Reshaping a nanobody against EthD

The target, an EthD protein from Actinomycetes or possibly one domain of it: MYQLTAVYAHPADPESFVAHYRDTHAKIAAQLPGAAFYDWHVCETLDGSTPPFFLAAVIGWESKDVAIASLGSDVGQRAVADLANFADAGCEMQFGEVTVEVPRP

The starting binder, a 125-residue nanobody: QVQLVESGGGSVQAGGSLRLSCAASGTISEIKEMGWFRQAPGKEREGVAALSIFFDVPYYADSVKGRFTVSLDNAKNTVYLQMNSLKPEDTALYYCAADTRMFIFSLNPSNWDYWGQGTQVTVSA

Structure prediction before any mutation:
């Protein structure tokens, strides 16, 4: 399993960001070819302080080669292009092979 | 270590066109994005256009959308900025920049690792 972790910096308008992400961006990204899972959350802290990032998303594929093909597809291009519509503070992407310690239910 | 060298600046009348070039050298395998920033007299440096190398997806500041095009020649490690329909408000020192992280769609100058010396663009009314 190969995974993308995407983290978004705090935007100027958090409500507008979440509305666009939920209603548009996530619908595009959910169509990424070969995606085995995709989930996201608005970040918070256990103590109520401001987290270092605003929103995080995780997408997984069976392998690195599947992830590269998926992200390079027309859907992948549309997903990255859509970032310009809401991610005004930018998005950092991190990749890696997944080591499973406790399987998801 | 990355070096960036801009060229193509100059003076043009409003409505005219210019093409800027930025050649990258050094440890170019580390570059994830290349882009263009500008600084007008008395203003802060602002993002203009950038391109993610892997995704081959450009992004633009709202003020230049539809008029400017960023592109990349991988064989020459050179990014271009085609500037059409130039306005006096586009007058600025234009900087090439490179980013070594996959931090896409940030036009915040603090997120960019390497900078060129700048090339002047002057648009007269």
């Amino acid at each position: 399993m190969y995974q993308l972790t995407a983290v978004y910096a705090h935007p100027a308008d958090p409500e507008s960001f979440v509305a666009h992400y939920r209603d548009t961006h996530a619908k595009i990204a959910a169509q990424l070819p070969g995606a085995a899972f995709y989930d996201w959350h608005v970040c918070e802290t256990l103590d109520g302080s401001t987290p270092p990032f605003f929103l995080a998303a995780v997408i997984g594929w069976e392998s690195k080669d599947v992830a590269i093909a998926s992200l390079g597809s027309d859907v992948g291009q549309r997903a990255v292009a859509d970032l310009a519509n809401f991610a005004d503070a930018g998005c950092e992407m991190q990749f890696g092979e997944v080591t499973v310690e406790v399987p998801r239910p | 270590q990355v070096q960036l060298v801009e060229s193509g600046g100059g003076s043009v009348q409003a409505g005219g066109s210019l093409r800027l070039s930025c050649a990258a050298s050094g440890t170019i395998s580390e570059i994830k994005e290349m882009g263009w920033f500008r600084q007008a007299p008395g203003k802060e440096r602002e993002g203009v256009a950038a391109l993610s190398i892997f995704f081959d997806v450009p992004y633009y500041a709202d003020s230049v959308k539809g008029r400017f095009t960023v592109s990349l020649d991988n064989a020459k490690n050179t990014v271009y900025l085609q500037m059409n329909s130039l306005k006096p408000e586009d007058t600025a020192l234009y900087y090439c920049a490179a980013d070594t992280r996959m931090f896409i769609f940030s036009l915040n100058p603090s997120n960019w690792d390497y900078w060129g010396q700048g090339t002047q663009v002057t648009v007269s009314a």

The site on the target combines a helical surface (Ile68 to Ala84), a loop (Ala87 to Gly90) and a strand (Cys91 to Phe95). The nanobody meets the helical surface with Phe54, Phe55 and Val57 of CDR2. Its CDR3 runs along the strand, where Met102 and Ile104 form backbone hydrogen bonds, with Phe103 between them and Phe105 reaching back to the helix. Numbering is sequential along each chain and follows no antibody scheme.

All complexes here are computer models, and all binding outcomes are predictions drawn from them, not measurements. Each candidate carries one or more swaps in the nanobody and is compared with the parent, the best design up to that point.

1. What do T100R, F103L and F105P do together? They are predicted to impair binding severely. In the parent, Phe103 lies over the target's Gly90, Cys91 and Glu92, Phe105 covers Val80, Leu83 and Ala84, and Thr100 has no lasting contact. The candidate gives no reliable complex, so the loss cannot be traced to any one swap.

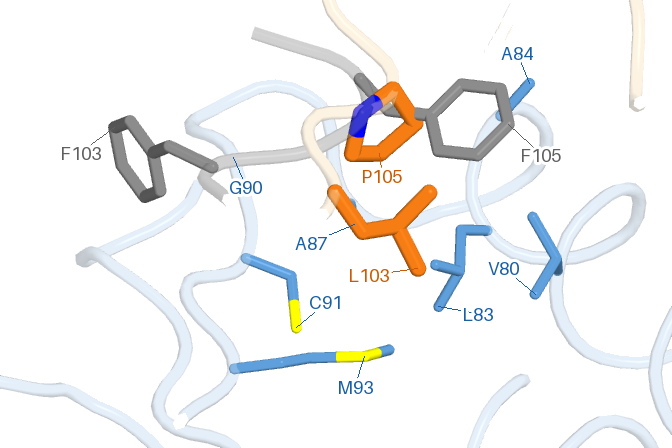
F105P and F103L near target Val80, Leu83, Ala84 and Gly90, with old side chains in gray, new ones in orange and target residues in blue. The close-ups each come from a single predicted structure, whose polar contacts are dashed; the text follows the consensus of the predictions, so the two can differ.

2. How does F105A fare alone? It is predicted to improve binding, and the candidate becomes the parent. Alanine gives up the ring's contacts with target Val80 and Ala84, keeps Leu83 and picks up Ala87. A smaller side chain may let CDR3 settle more comfortably where the helix meets the loop.

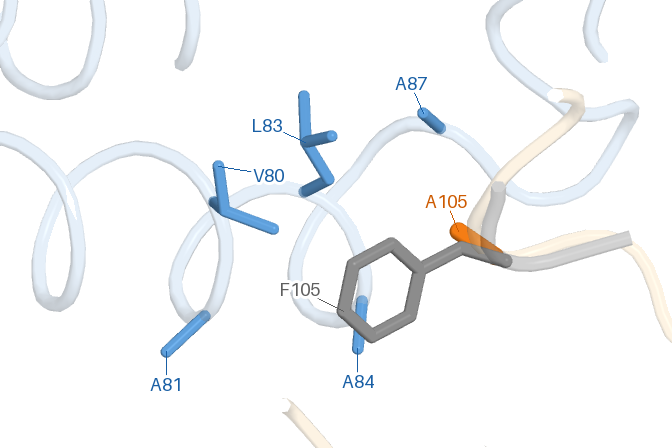
F105A beside target Val80, Leu83, Ala84 and Ala87.

3. What comes of F103L, I104L and N108K? The set is predicted to be strongly deleterious. Leu104 reproduces the isoleucine's contacts, and Lys108 only grazes target Asp88 and Ala89. Leu103, however, keeps Glu92 while losing Gly90 and Cys91, and Ala105 parts from target Ala87. The thinner coverage of loop and strand may explain the drop.

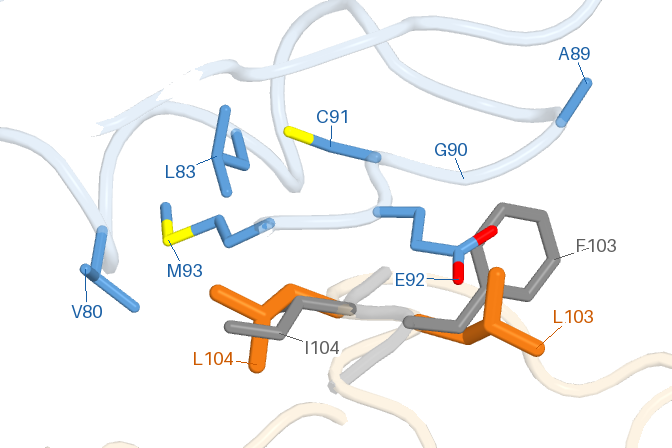
I104L and F103L near target Val80, Leu83, Gly90, Cys91, Glu92 and Met93.

4. How does CDR2 respond to F55K, D56S and Y59M? Binding is predicted to diminish sharply, and the model finds no convincing placement. The parent's Phe55 nestles among target Leu71, Val80 and Met93, with a backbone hydrogen bond to Gln77, whereas Asp56 and Tyr59 only brush the target. A charged lysine in that oily patch is a plausible culprit, though it is not tested alone.

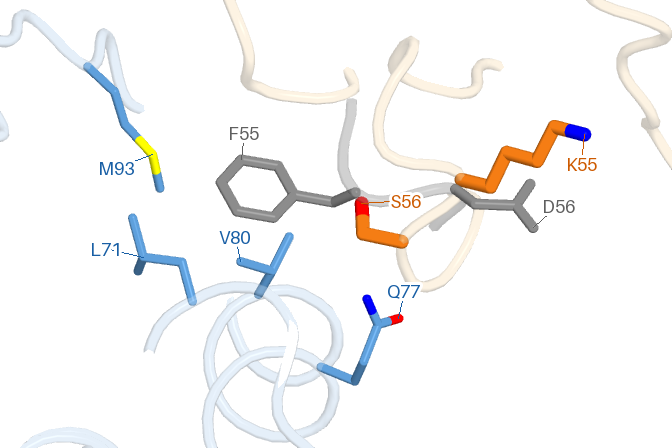
F55K and D56S overlaid on the parent's pose, with target Leu71, Gln77, Val80 and Met93.

5. What about the single swap M102T? It is predicted to impair binding greatly, leaving no dependable complex. Met102 pairs its backbone with target Met93 and lays its side chain against Met93 and Phe95. Threonine could in principle make the same backbone bond, so the likely problem is a side chain too short and polar to reach across those hydrophobic neighbors.

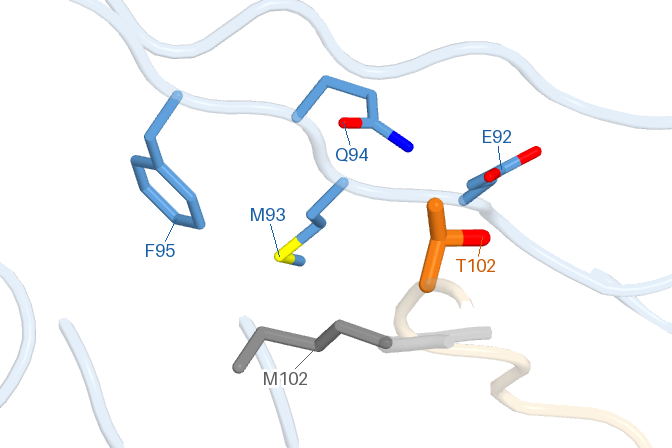
M102T overlaid on the parent's pose, with target Glu92, Met93, Gln94 and Phe95.

6. Where do F55M, D56S and N111L lead? They are predicted to be highly deleterious, with no trustworthy binding arrangement. Asp56 barely reaches target Gln77, and Asn111 has no regular partner. Methionine keeps position 55 hydrophobic, which hints that the ring's shape matters too, although the recurring D56S could also be responsible.

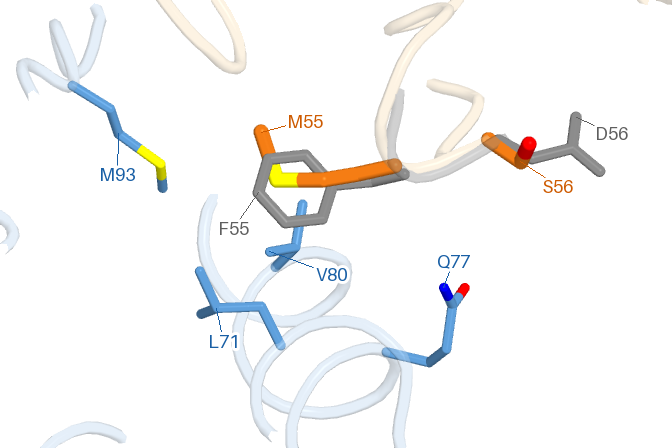
F55M and D56S overlaid on the parent's pose, with target Leu71, Gln77, Val80 and Met93.

7. What is the effect of F55H, V57R and S106Q? A large loss of binding is predicted, and the nanobody's position becomes uncertain. Histidine puts a more polar ring in place of Phe55, while arginine brings bulk and charge to where Val57 rests on target Val80 and Ala81. Either could disrupt the nonpolar contact, and glutamine may crowd the target loop that Ser106 skims.

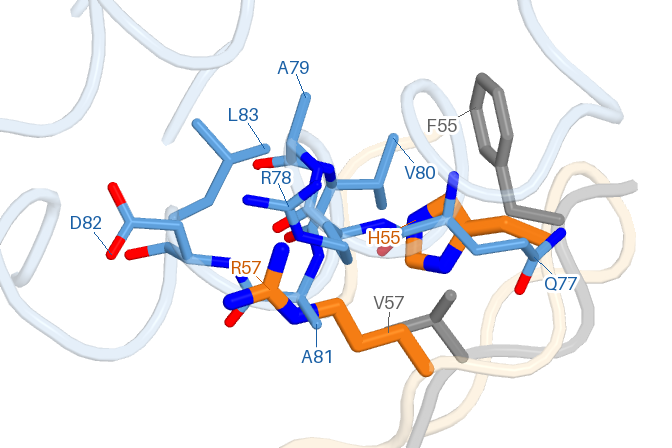
V57R and F55H overlaid on the parent's pose, with target Gln77, Val80 and Ala81.

8. How does CDR3 take I104G, S106G and N111D? The trio is predicted to diminish binding steeply, with no credible complex. Ile104 contacts target Val80, Leu83 and Met93 and bonds backbone to backbone with Cys91. Glycine removes its side chain, and two new glycines may leave CDR3 too flexible to hold that pairing.

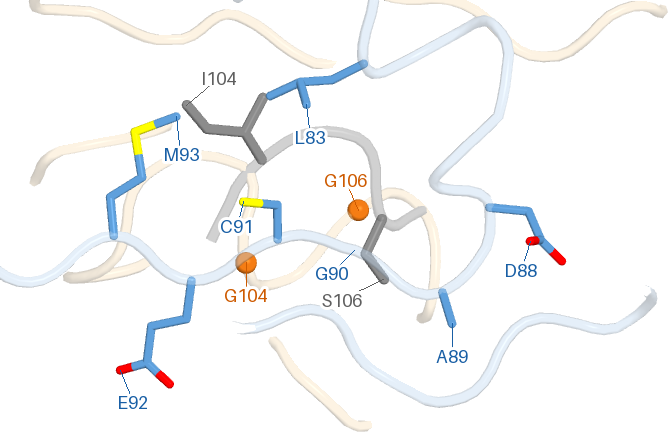
I104G and S106G overlaid on the parent's pose, with target Leu83, Gly90, Cys91 and Met93.

9. What does V57D do by itself? It is predicted to be severely deleterious, and no reliable placement emerges. Aspartate is close to valine in size, but target Val80 and Ala81 offer nothing to balance its charge. The cost of shielding a carboxylate from water is the probable reason.

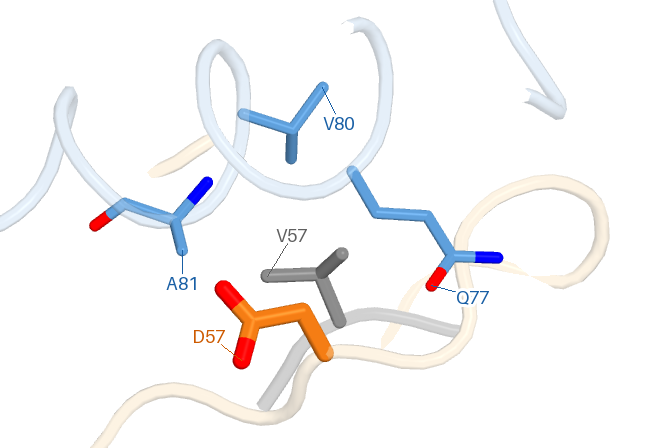
V57D beside target Gln77, Val80 and Ala81.

10. What happens with P58G, I104L and N108K? Together they are predicted to boost binding, and all three pass into the new parent. Leu104 keeps the isoleucine's contacts, Lys108 brushes target Ala89, and position 58 still has no steady partner. Although Ala105 loses target Ala87, the nanobody's Tyr59 now rests on Ala84 and hydrogen bonds to the backbone of Val80. Replacing the rigid proline next door may free it to do so. Candidate 3 shares I104L and N108K, so the contrast points to adding P58G, keeping Phe103, or both.

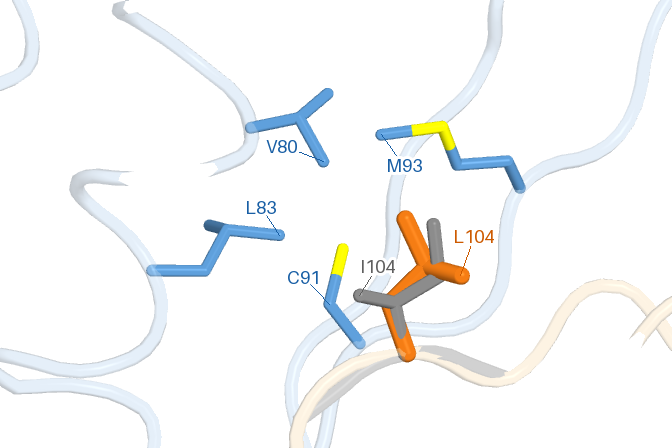
I104L among target Val80, Leu83, Cys91 and Met93.

11. How do Y59D, F103L and L104W compare? They are predicted to impair binding heavily, yielding no believable complex. Aspartate is probably too short to replace Tyr59's bond to target Val80, and tryptophan may overfill Leu104's place beside Leu83 and Met93. With the ring at 103 also gone, the blame cannot be divided.

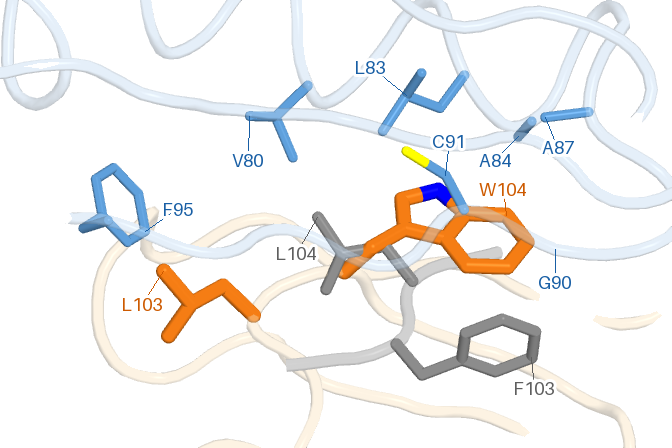
L104W and F103L near target Val80, Leu83, Gly90 and Cys91.

12. What follows from M34Y, D99L and A105P? The combination is predicted to be beneficial and becomes the parent. Pro105 keeps target Leu83 and regains Ala87, and the nanobody's Arg101 forms a salt bridge with target Glu92. Leu104 loses its side-chain contacts but keeps its backbone bond. Positions 34 and 99 make no steady contact, so any contribution is presumably indirect; removing Asp99's charge might release Arg101, for example. Proline at 105, also present in candidate 1, is evidently acceptable in this setting.

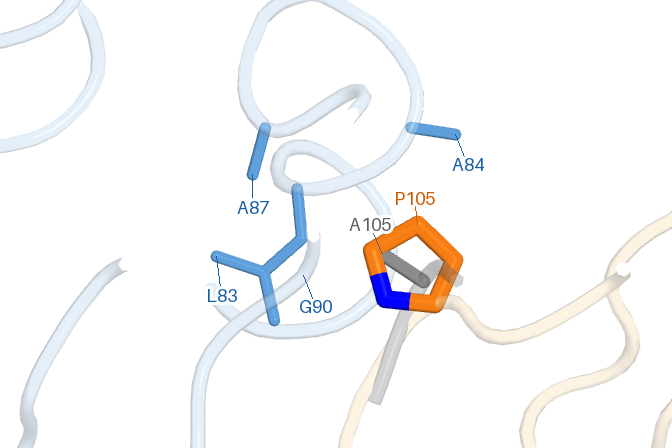
A105P beside target Leu83, Ala84, Ala87 and Gly90.

13. What do E30S, E33N and F103L bring? They are predicted to diminish binding drastically. Neither CDR1 position engages the target before or after, but the nanobody shifts and Leu103 loses the ring's hold on the strand. Phe55 gains target Ile68 and Gly72 while dropping its bond to Gln77, and Phe54 leaves Leu71 and Gly72. Which swap drives the movement is unclear.

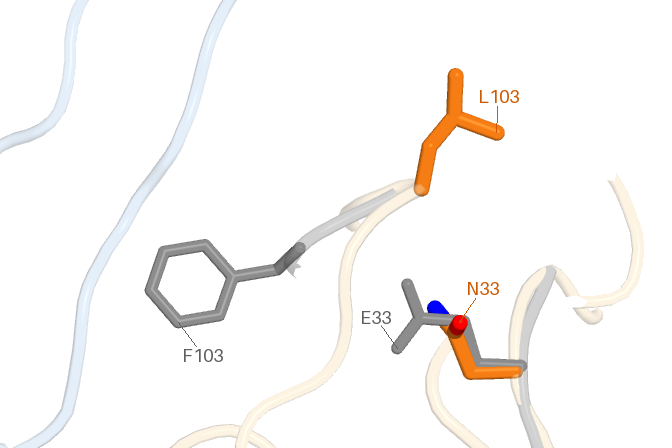
F103L and E33N, with the parent laid onto the new pose and no target residue near enough to draw.

14. And what of K32E, F103L and N111D? This set is predicted to be neutral, so the parent stays. Positions 32 and 111 remain off the interface, and this time Leu103 covers target Gly90, Cys91 and Glu92 as the ring does. Met102 gains packing against target Met93, while Pro105 loses Ala87. Leucine can therefore serve at 103, apparently depending on the swaps around it.

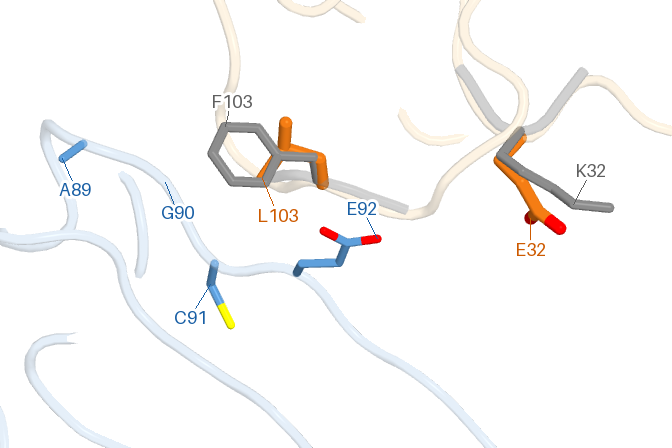
F103L and K32E, with target Ala89, Gly90, Cys91 and Glu92.

15. How do F55I, Y59K and F103Y perform? They are predicted to be very deleterious, and the model cannot place the candidate with confidence. Branched isoleucine may fit poorly between target Leu71, Val80 and Met93, lysine lacks Tyr59's ring and hydroxyl, and Tyr103 adds a polar tip by the strand. Any of these could contribute.

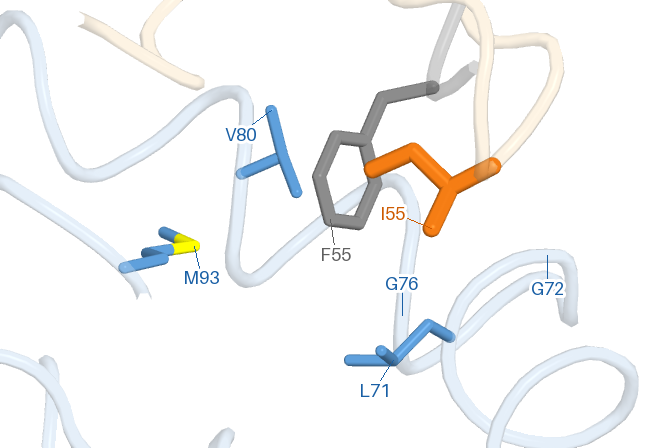
F55I among target Leu71, Gly72, Val80 and Met93.

16. What results from E30S, F103S and P105F? Binding is predicted to be greatly impaired. Ser30 stays off the interface, and Ser103 trades the ring's packing for a hydrogen bond to target Glu92. Phe105 again covers Val80, Leu83 and Ala84, and Leu104 recovers its side-chain contacts, but Tyr59 loses both Val80 and Ala84. The rings at 105 and 59 may compete for that part of the helix, which would fit the gain from F105A.

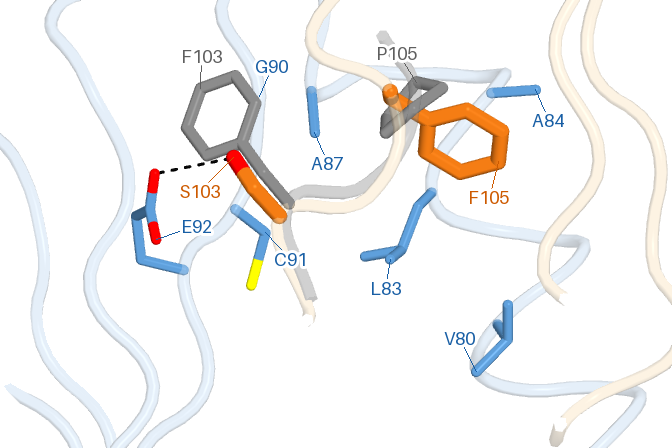
P105F and F103S near target Val80, Leu83, Ala84, Gly90 and Glu92.

17. What does Y59M do on its own? It is predicted to diminish binding sharply. Methionine only grazes target Ala84 and loses the hydrogen bond to the Val80 backbone, and new packing between Met102 and target Met93 does not compensate. Hydrophobic character alone seems insufficient here; the tyrosine's ring and hydrogen bond probably both count.

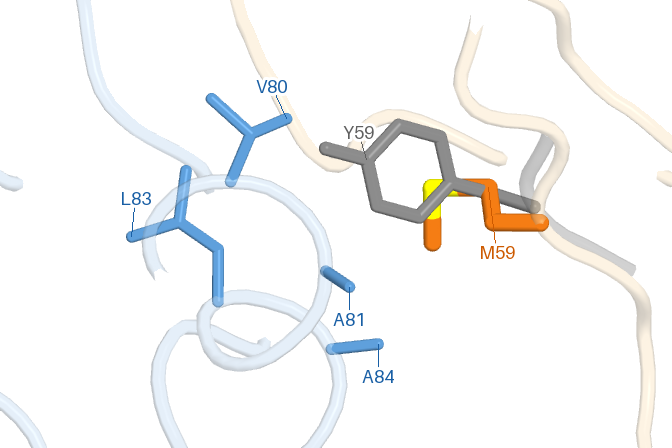
Y59M beside target Val80, Ala81, Leu83 and Ala84.

18. How does the trio F54M, F55K and V57G fare? It is predicted to be deeply deleterious, with no well-defined complex. In the parent, Phe54 covers target Ile68, Leu71 and Gly72, and Phe55 and Val57 continue along the helical surface to Ala81. Removing both rings and the valine while adding a charge likely dismantles most of CDR2's grip.

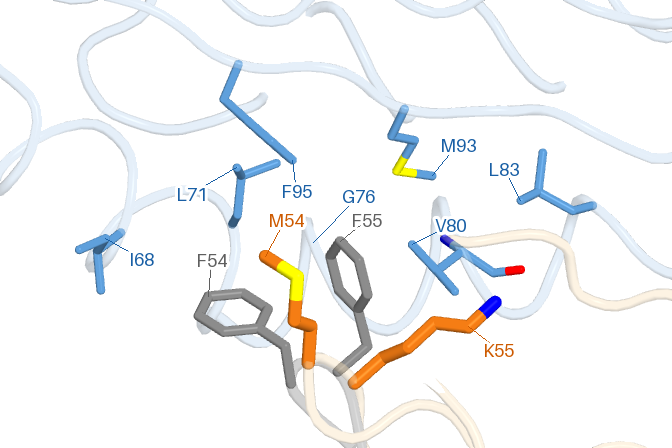
F55K and F54M overlaid on the parent's pose, with target Ile68, Leu71, Val80 and Met93.

19. What is the outcome of F54L, Y59N and L104W? They are predicted to impair binding substantially. Leu54 leaves the helical surface for target Phe95, and Asn59 merely brushes Ala84, without the bond to Val80. Phe55 loses Leu71 and Gln77, and Val57 loses Val80. Trp104 preserves the backbone bond to target Cys91, so the damage shows mainly in CDR2, whichever swap causes it.

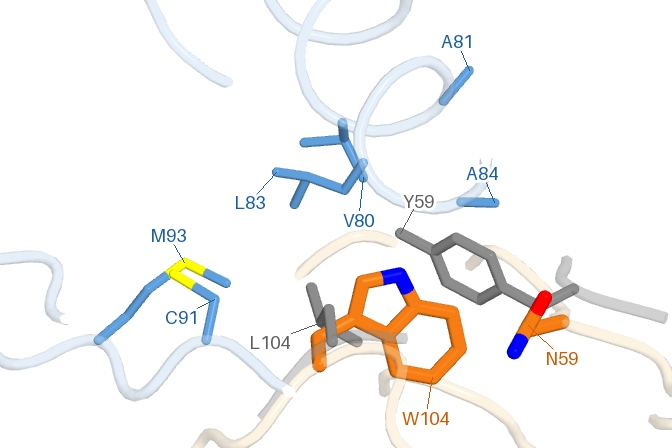
L104W and Y59N near target Val80, Leu83, Ala84, Cys91 and Met93.

The best design overall is candidate 12, which is predicted to bind far better than the start and has a confidently modeled interface. It carries M34Y, P58G, D99L, I104L, F105P (by way of alanine) and N108K.

Its sequence: QVQLVESGGGSVQAGGSLRLSCAASGTISEIKEYGWFRQAPGKEREGVAALSIFFDVGYYADSVKGRFTVSLDNAKNTVYLQMNSLKPEDTALYYCAALTRMFLPSLKPSNWDYWGQGTQVTVSA

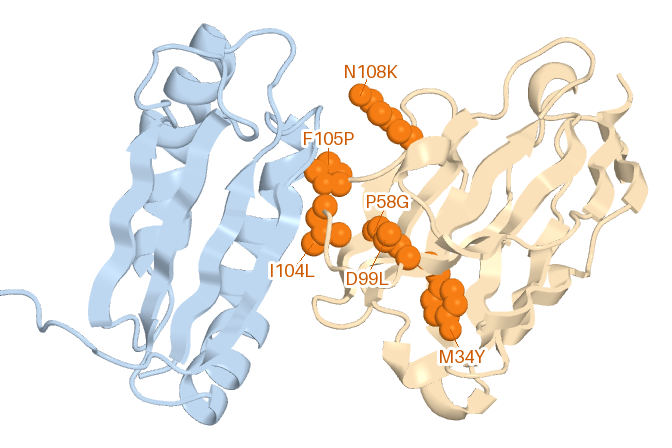
The final complex, with the target in pale blue, the nanobody in pale orange and side chains that differ from the start as orange spheres.

Against this target's helical surface, the predictions favor a largely hydrophobic CDR2. Phe54 and Phe55 cover the region around target Leu71, a compact nonpolar Val57 sits on Val80 and Ala81, and Tyr59 rests on Ala84 while bonding to the Val80 backbone. The evidence is most direct at 57 and 59, since the two phenylalanines are only ever changed alongside other residues.

Along the target strand, they favor a CDR3 that pairs its backbone with Met93 and Cys91 through positions 102 and 104. That segment does best with a long hydrophobic methionine at 102, phenylalanine at 103 (leucine works in one setting) and leucine or isoleucine at 104. Arg101 adds a salt bridge to target Glu92, and a small alanine or proline at 105 suits the corner by Leu83 and Ala87. The models argue against charge at 55 or 57, a short polar residue at 102, loss of Tyr59 and a bulky ring at 105.